Researcher: The target is the outer-membrane lipoprotein LolB from Betaproteobacteria: MRRAWLVAGLLALTAGCATLDQSAPVSRPARETIKAFHIEGRIAVRHDSESFSAGIDWRHDAQADEIVVSGPLGQGLARLTADRGSAQLETADQRRYMAADMEGLSEQVFGTRLPVSGLARWVLGRTSSGGAARLDEAGRIAGLAEQGWVIEYLRYENETRDALPELLLARRGGVEVRLIIDHWNLAR

The starting binder is this nanobody: QVQLQESGGGLVQPGGSLRLSCAASGFTFSSYGMSWVRQAPGEGREWVSDIGPRSGPKFYADSVKGRFTIARDNVKNTLYLLMDSLKSDDTAVYYCARHGPFAPLYGDGGAHWGQGTQVTVSS

Backbone model:
Amino acid sequence: MRRAWLVAGLLALTAGCATLDQSAPVSRPARETIKAFHIEGRIAVRHDSESFSAGIDWRHDAQADEIVVSGPLGQGLARLTADRGSAQLETADQRRYMAADMEGLSEQVFGTRLPVSGLARWVLGRTSSGGAARLDEAGRIAGLAEQGWVIEYLRYENETRDALPELLLARRGGVEVRLIIDHWNLAR
Amino acid sequence: QVQLQESGGGLVQPGGSLRLSCAASGFTFSSYGMSWVRQAPGEGREWVSDIGPRSGPKFYADSVKGRFTIARDNVKNTLYLLMDSLKSDDTAVYYCARHGPFAPLYGDGGAHWGQGTQVTVSS
Repeated sequence: MRRAWLVAGLLALTAGCATLDQSAPVSRPARETIKAFHIEGRIAVRHDSESFSAGIDWRHDAQADEIVVSGPLGQGLARLTADRGSAQLETADQRRYMAADMEGLSEQVFGTRLPVSGLARWVLGRTSSGGAARLDEAGRIAGLAEQGWVIEYLRYENETRDALPELLLARRGGVEVRLIIDHWNLAR
Repeated sequence: QVQLQESGGGLVQPGGSLRLSCAASGFTFSSYGMSWVRQAPGEGREWVSDIGPRSGPKFYADSVKGRFTIARDNVKNTLYLLMDSLKSDDTAVYYCARHGPFAPLYGDGGAHWGQGTQVTVSS
């Protein structure tokens, strides 16, 4: 019987594991220092018995937000731009929706307020002074109650303290928002 | 169950005015965008006007801009179309429609329909 073959197979498995063991763990700055980011991912919104899902491309900095919403085939559905004094949504049929801020815009467009106030802080896994937070073993937010929202942080990039969220579930009343973040880019 | 019932149609002379109403029930009226759509004899449906949820923006087809006004009363759960300077080309059955909850992103501008009210503009 080929017991030497079994030993060679085991050694190959251990060598494979060693070569794949953290080729380059993602290094993140302290989340409290992050002022700008670009994320790519997917969003799903459920309101009562109806639902919507789309791709999302979100660029954020201290002055402004730009969010592009895309359909299943990558087709542009809408572009949202917002700054300190205004928010605008332009849809694929070239209609424009205008409000003083993104929360007002979401109510105008969807008939319900989406969780856009504090959203940049929430996607980073940061709490506010008024929020109630539950922490995981690494000291990161696992659950947050803020502004009538309940937010569950279902997955982070890895187990490190400074890892960024990858899967969030937010609920308020009859609204549920699921955000999957596929890529983080913090520079530039 | 979503229910939409139009009223206020009738016979009117060219240059005249009418106010259409649409009574809504079975859903949270203020949370949905609403439309007026019309269908002339022998023709397809023609979009007339939209109004967004709550006090949202109003949109009009070019053929009715400046003559028609869409409005909503979120306390009485009623959609309105005020029609002024009516022309014979405005003769149609007018339908009230509730949008789907995500209509601006998908183009779902008539998920639920009423039965319609006849408007006839004739001398």

Where do they meet?

Modeller: All structures and outcomes here are computed predictions, with no experiment to confirm them. Numbering runs sequentially along each chain and follows no antibody scheme.

The target offers a hydrophobic patch, including V45, F52, Y97, V109 and F110, along with the charged E50, R95 and E107. In the binder, CDR3 covers much of the patch with F102, P104 and L105, while CDR2 adds P53, P57 and F59. Salt bridges join binder D50 to target R95, binder R54 to target E107, and binder R98 to target E50. The binder's framework W47 also rests against R95.

Researcher: What happens with P53M and G56L in CDR2?

Modeller: The variant is a poorer predicted binder than the start. Binder P53 originally lies against target Q108, V109 and G111, while binder G56 only grazes Q108. With both replaced, no reliable pose emerges. The larger side chains may crowd the target helix, or the loop may depend on proline and glycine for its shape.

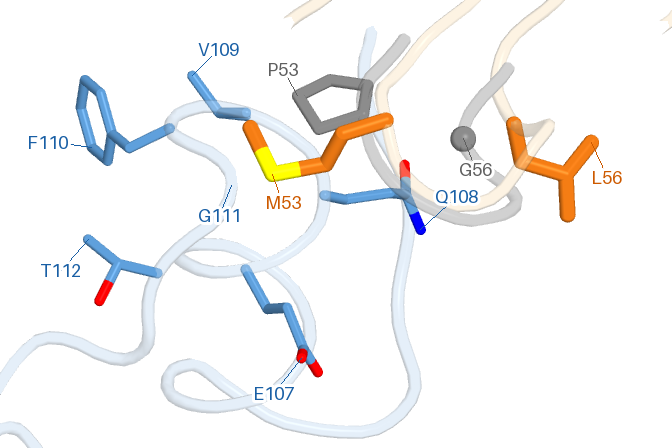
P53M and G56L near target Q108, V109 and G111, with old side chains gray, new ones orange and target residues blue. Throughout, dashed lines are the polar contacts of just the one model drawn; some don't hold up in repeat predictions, and the text doesn't count them.

Researcher: And R54H with F102H?

Modeller: The predicted effect is negative. In the incumbent, still the starting design, binder R54 pairs with target E107, and binder F102 nestles among target V45, H47, E50, S51 and F52. The variant cannot be placed with confidence. Mostly neutral histidine is probably a poor substitute for either arginine's charge or phenylalanine's nonpolar ring, but the two effects cannot be separated.

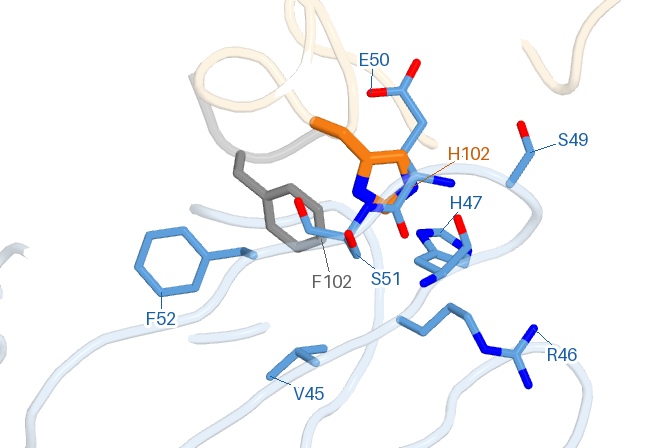
F102H beside target V45, H47 and F52.

Researcher: What about D50S in CDR2?

Modeller: It is predicted to be harmless but brings no gain, so the incumbent stays. The salt bridge to target R95 becomes a hydrogen bond from serine, suggesting that a small polar partner suffices here.

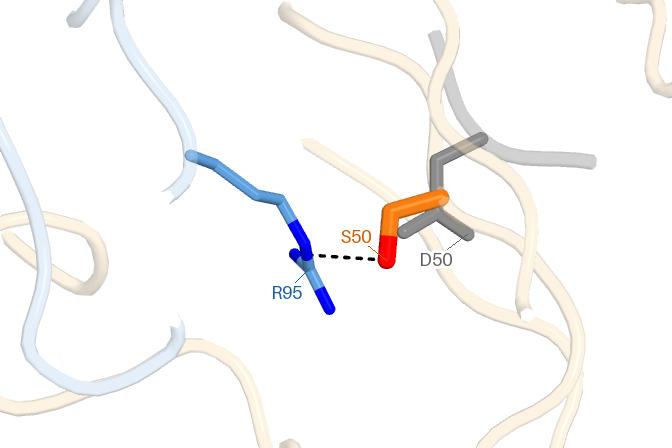
D50S beside target R95.

Researcher: How do P101T and P104L fare in CDR3?

Modeller: The modelled interaction gets weaker. Binder P101 touches target E50 in the incumbent, and binder P104 sits on target Y97 and V109. The variant's contacts are too uncertain to read. Removing both prolines may loosen the loop that presents the binder's F102 and L105.

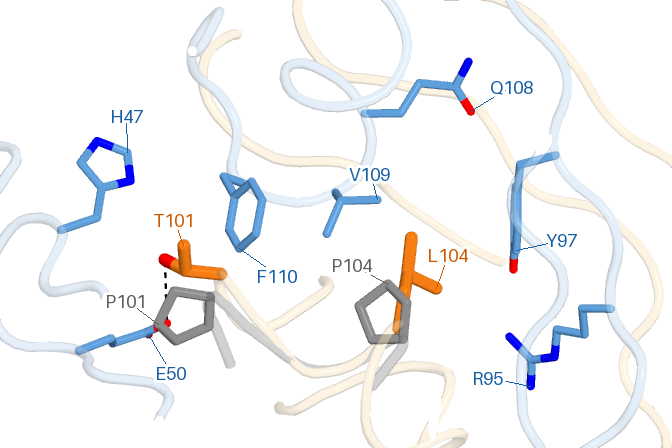
P101T and P104L with target E50, Y97 and V109.

Researcher: What do S31Y in CDR1 and Y106S in CDR3 do?

Modeller: Together they are predicted to be helpful, and this variant becomes the incumbent. Binder S31 only brushes target F110 and G111, whereas tyrosine reaches across target H47, G111 and T112. Binder Y106 has no consistent partner, but the smaller serine settles against target F52.

Elsewhere, binder R54 gains a hydrogen bond to the target's G111 backbone, and binder L105 reaches target L89. Binder P53, P57 and F102 lose contact with target G111, Q108 and S51, respectively. Either edit could account for the improvement.

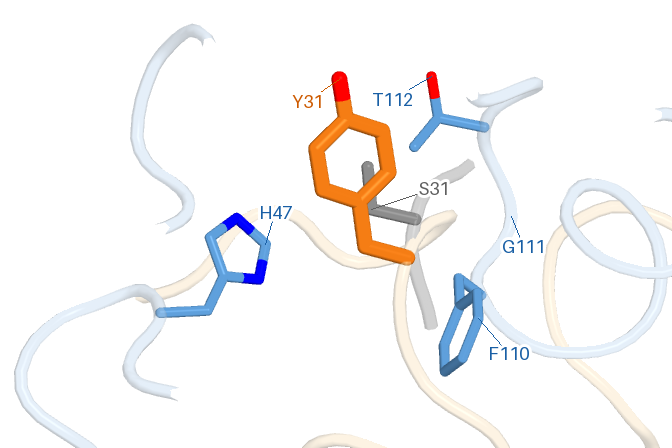
S31Y near target H47, G111 and T112.

Researcher: On that design, what about D50Y and R98N?

Modeller: They are predicted to destabilize the complex severely. The edits remove the charges that bridge CDR2 to target R95 and CDR3 to target E50, and no dependable pose remains. Since serine is tolerated at binder position 50, losing that charge alone is an unlikely explanation. Tyrosine's bulk, the loss of R98, or both may matter.

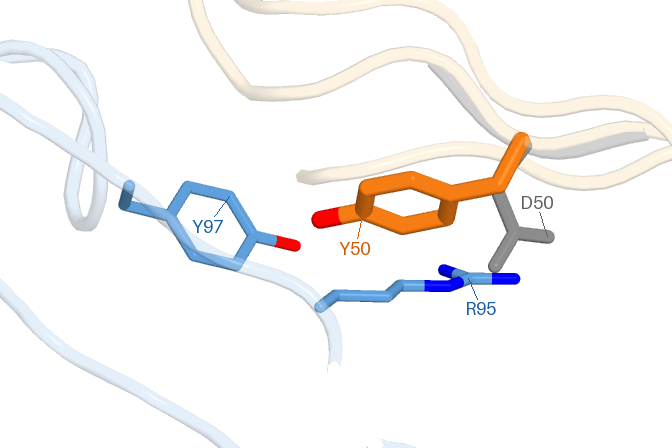
D50Y beside target R95 and Y97.

Researcher: And Y31S together with G110P?

Modeller: This is a better predicted binder and the new incumbent, carrying Y106S and G110P. Restoring serine at binder position 31 trades the tyrosine's packing for a light touch on target F110 and G111. Binder position 110, in CDR3, has no lasting target contact as either glycine or proline. Meanwhile, binder P53 regains target G111, and binder F102 gains packing against target E50 and S51. Proline might stiffen CDR3 usefully, but contacts at the edited positions do not explain the result.

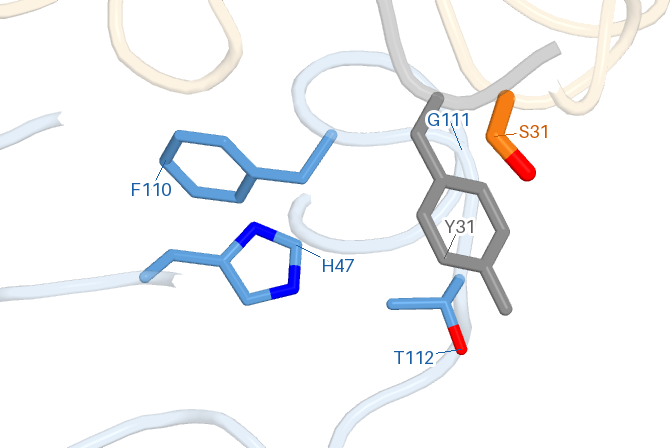
Y31S near target H47, F110, G111 and T112.

Researcher: What does P101R do?

Modeller: The modelled interaction gets stronger, and the edit is carried forward. Where proline simply leans on target E50, arginine forms both a salt bridge and a backbone hydrogen bond with it. It also lies against target H47 and donates a hydrogen bond to the backbone of target F110. Its length and charge appear to let it link these parts of the site. Target E50 changes partners too, losing its bridge to binder R98 and gaining a hydrogen bond from binder Y32.

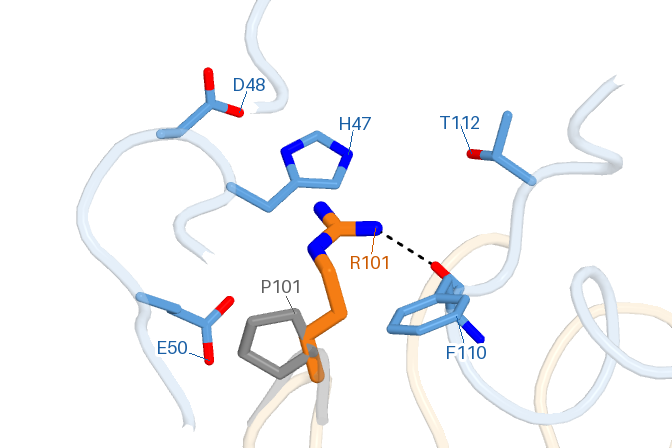
P101R among target H47, E50 and F110.

Researcher: How does P53Y compare with that incumbent?

Modeller: The predicted effect is strongly negative. Binder P53 touches target G111, and tyrosine keeps that contact while adding target Q108, so the contacts do not account for the drop. Proline may be valuable for shaping CDR2, which would also fit the variant containing P53M.

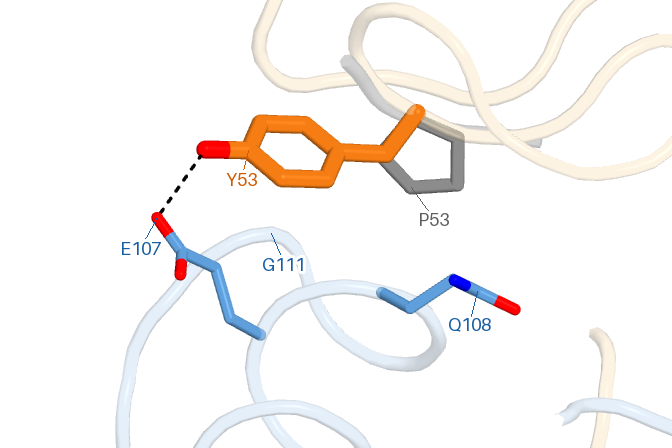
P53Y near target E107, Q108 and G111.

Researcher: What about R101G?

Modeller: It is predicted to be very harmful. Glycine has no side chain to replace arginine's reach to target H47, E50 and F110, and the binder's placement becomes uncertain. Extra flexibility in CDR3 may add to the cost.

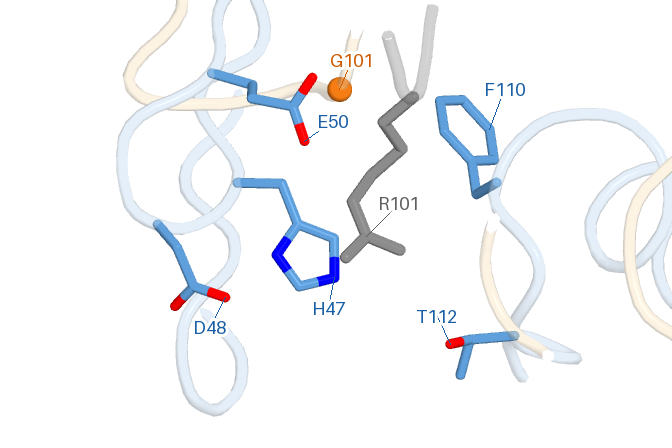
R101G with target H47, E50 and F110.

Researcher: And R54F in CDR2?

Modeller: The modelled interaction gets much weaker. Phenylalanine can form neither the salt bridge to target E107 nor the hydrogen bond to the G111 backbone, and it lies against target A99 and G104 instead. CDR3 suffers too: binder R101 loses its bridge to target E50, while binder F102 and L105 lose target H47 and L89, respectively. R54 therefore seems to help position the whole binder.

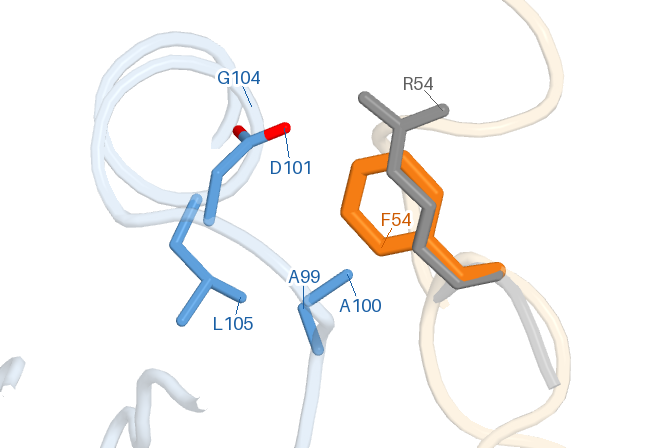
R54F with target A99 and G104.

Researcher: What happens with R101S?

Modeller: That variant is a far poorer predicted binder, with no trustworthy pose. Serine can form hydrogen bonds, but it is uncharged and probably too short to span target E50 and F110 as arginine does.

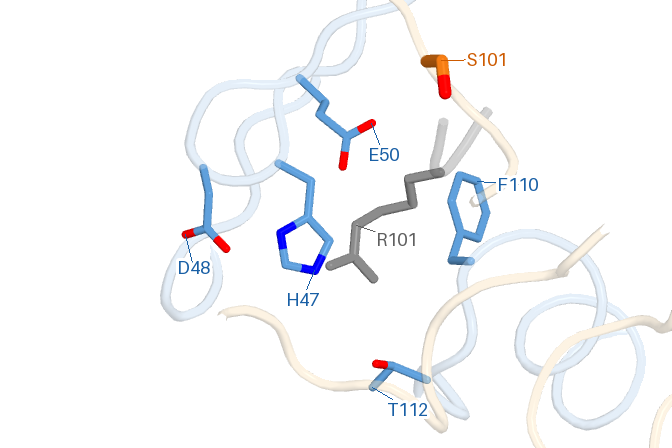
R101S with target H47, E50 and F110.

Researcher: How about Y32N in CDR1 with F102W?

Modeller: The pair is predicted to destabilize the complex greatly. In the incumbent, binder Y32 touches and hydrogen-bonds to target E50, while binder F102 fits among target V45, H47, E50, S51, F52 and F110. The variant's arrangement is unresolved. Asparagine may fall short of E50 and tryptophan may overfill the pocket, though neither edit is seen alone.

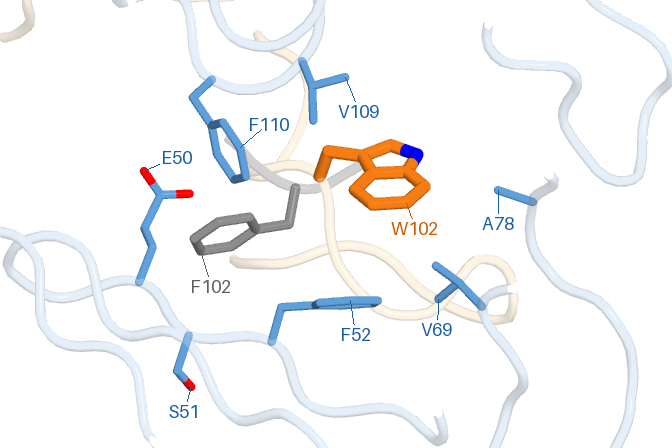
F102W near target E50, F52 and F110.

Researcher: And F59R with L105N?

Modeller: These are predicted to be highly harmful. Binder F59 in CDR2 normally rests on target R95 and Y97, and binder L105 in CDR3 on target F52 and L89. No convincing pose survives the edits. Plausible causes are a positive charge beside R95, a polar amide against a hydrophobic surface, or both.

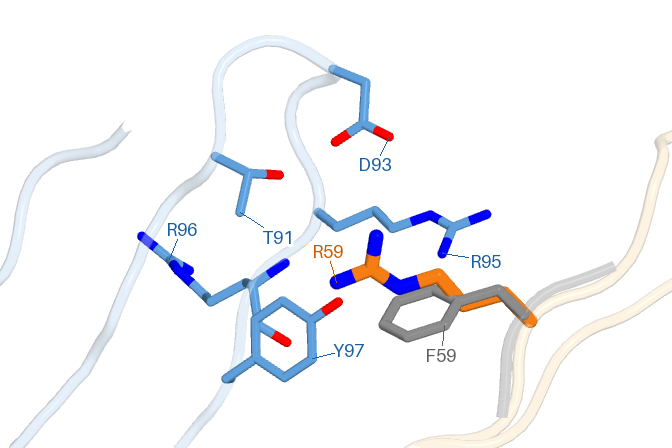
F59R beside target R95 and Y97.

Researcher: What does R101N do?

Modeller: Its predicted effect is negative and large. Asparagine lacks the charge and length that arginine uses at target E50, H47 and F110, and the variant has no well-defined pose. Earlier designs do dock with proline here, perhaps helped by its rigidity, which glycine, serine and asparagine also lack.

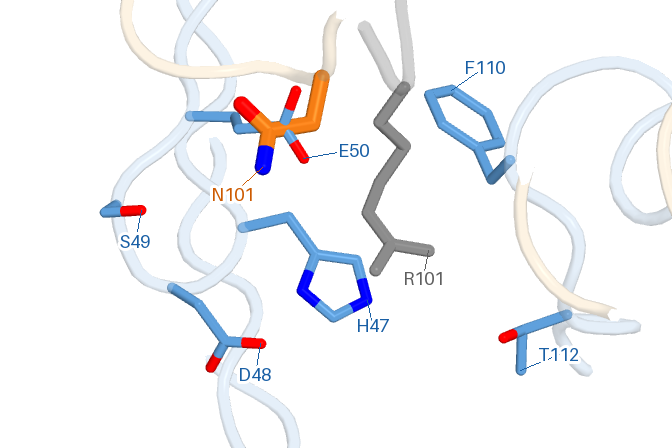
R101N with target H47, E50 and F110.

Researcher: Which design ranks best overall?

Modeller: The incumbent carrying P101R, Y106S and G110P is a far better predicted binder than the start, with moderate confidence in its modelled interface. Its sequence is: QVQLQESGGGLVQPGGSLRLSCAASGFTFSSYGMSWVRQAPGEGREWVSDIGPRSGPKFYADSVKGRFTIARDNVKNTLYLLMDSLKSDDTAVYYCARHGRFAPLSGDGPAHWGQGTQVTVSS

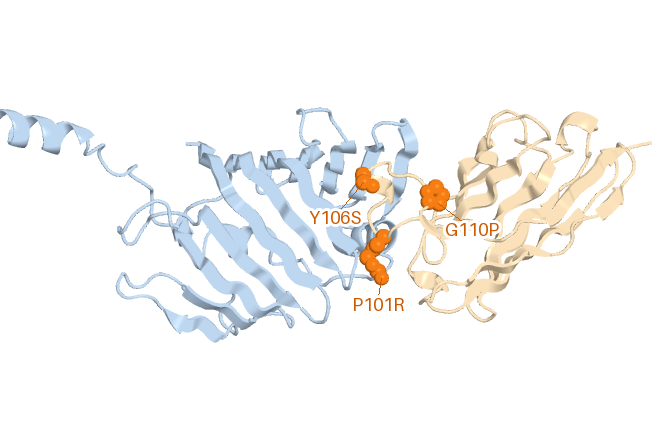
The whole complex, with the target pale blue, the binder pale orange and the side chains from P101R, Y106S and G110P as orange spheres.

Researcher: What does this target want from a binder?

Modeller: The predictions favor arginines at binder positions 54 and 101, pairing with target E107 and E50 and hydrogen-bonding to the target backbone. These, along with binder P53, have the clearest support from single edits.

They also favor keeping the binder's hydrophobic contacts: F102 near target V45 and F52, L105 on target F52 and L89, and F59 and P104 on target Y97. That evidence comes from paired edits, as does the case for binder Y32, S106 and P110. Binder position 50 suits a small polar or acidic partner for target R95.

The predictions argue against short neutral replacements for binder R101, aromatic rings at 53 or 54 and, less certainly, extra bulk at 50 or 102 and polar residues on the hydrophobic patch.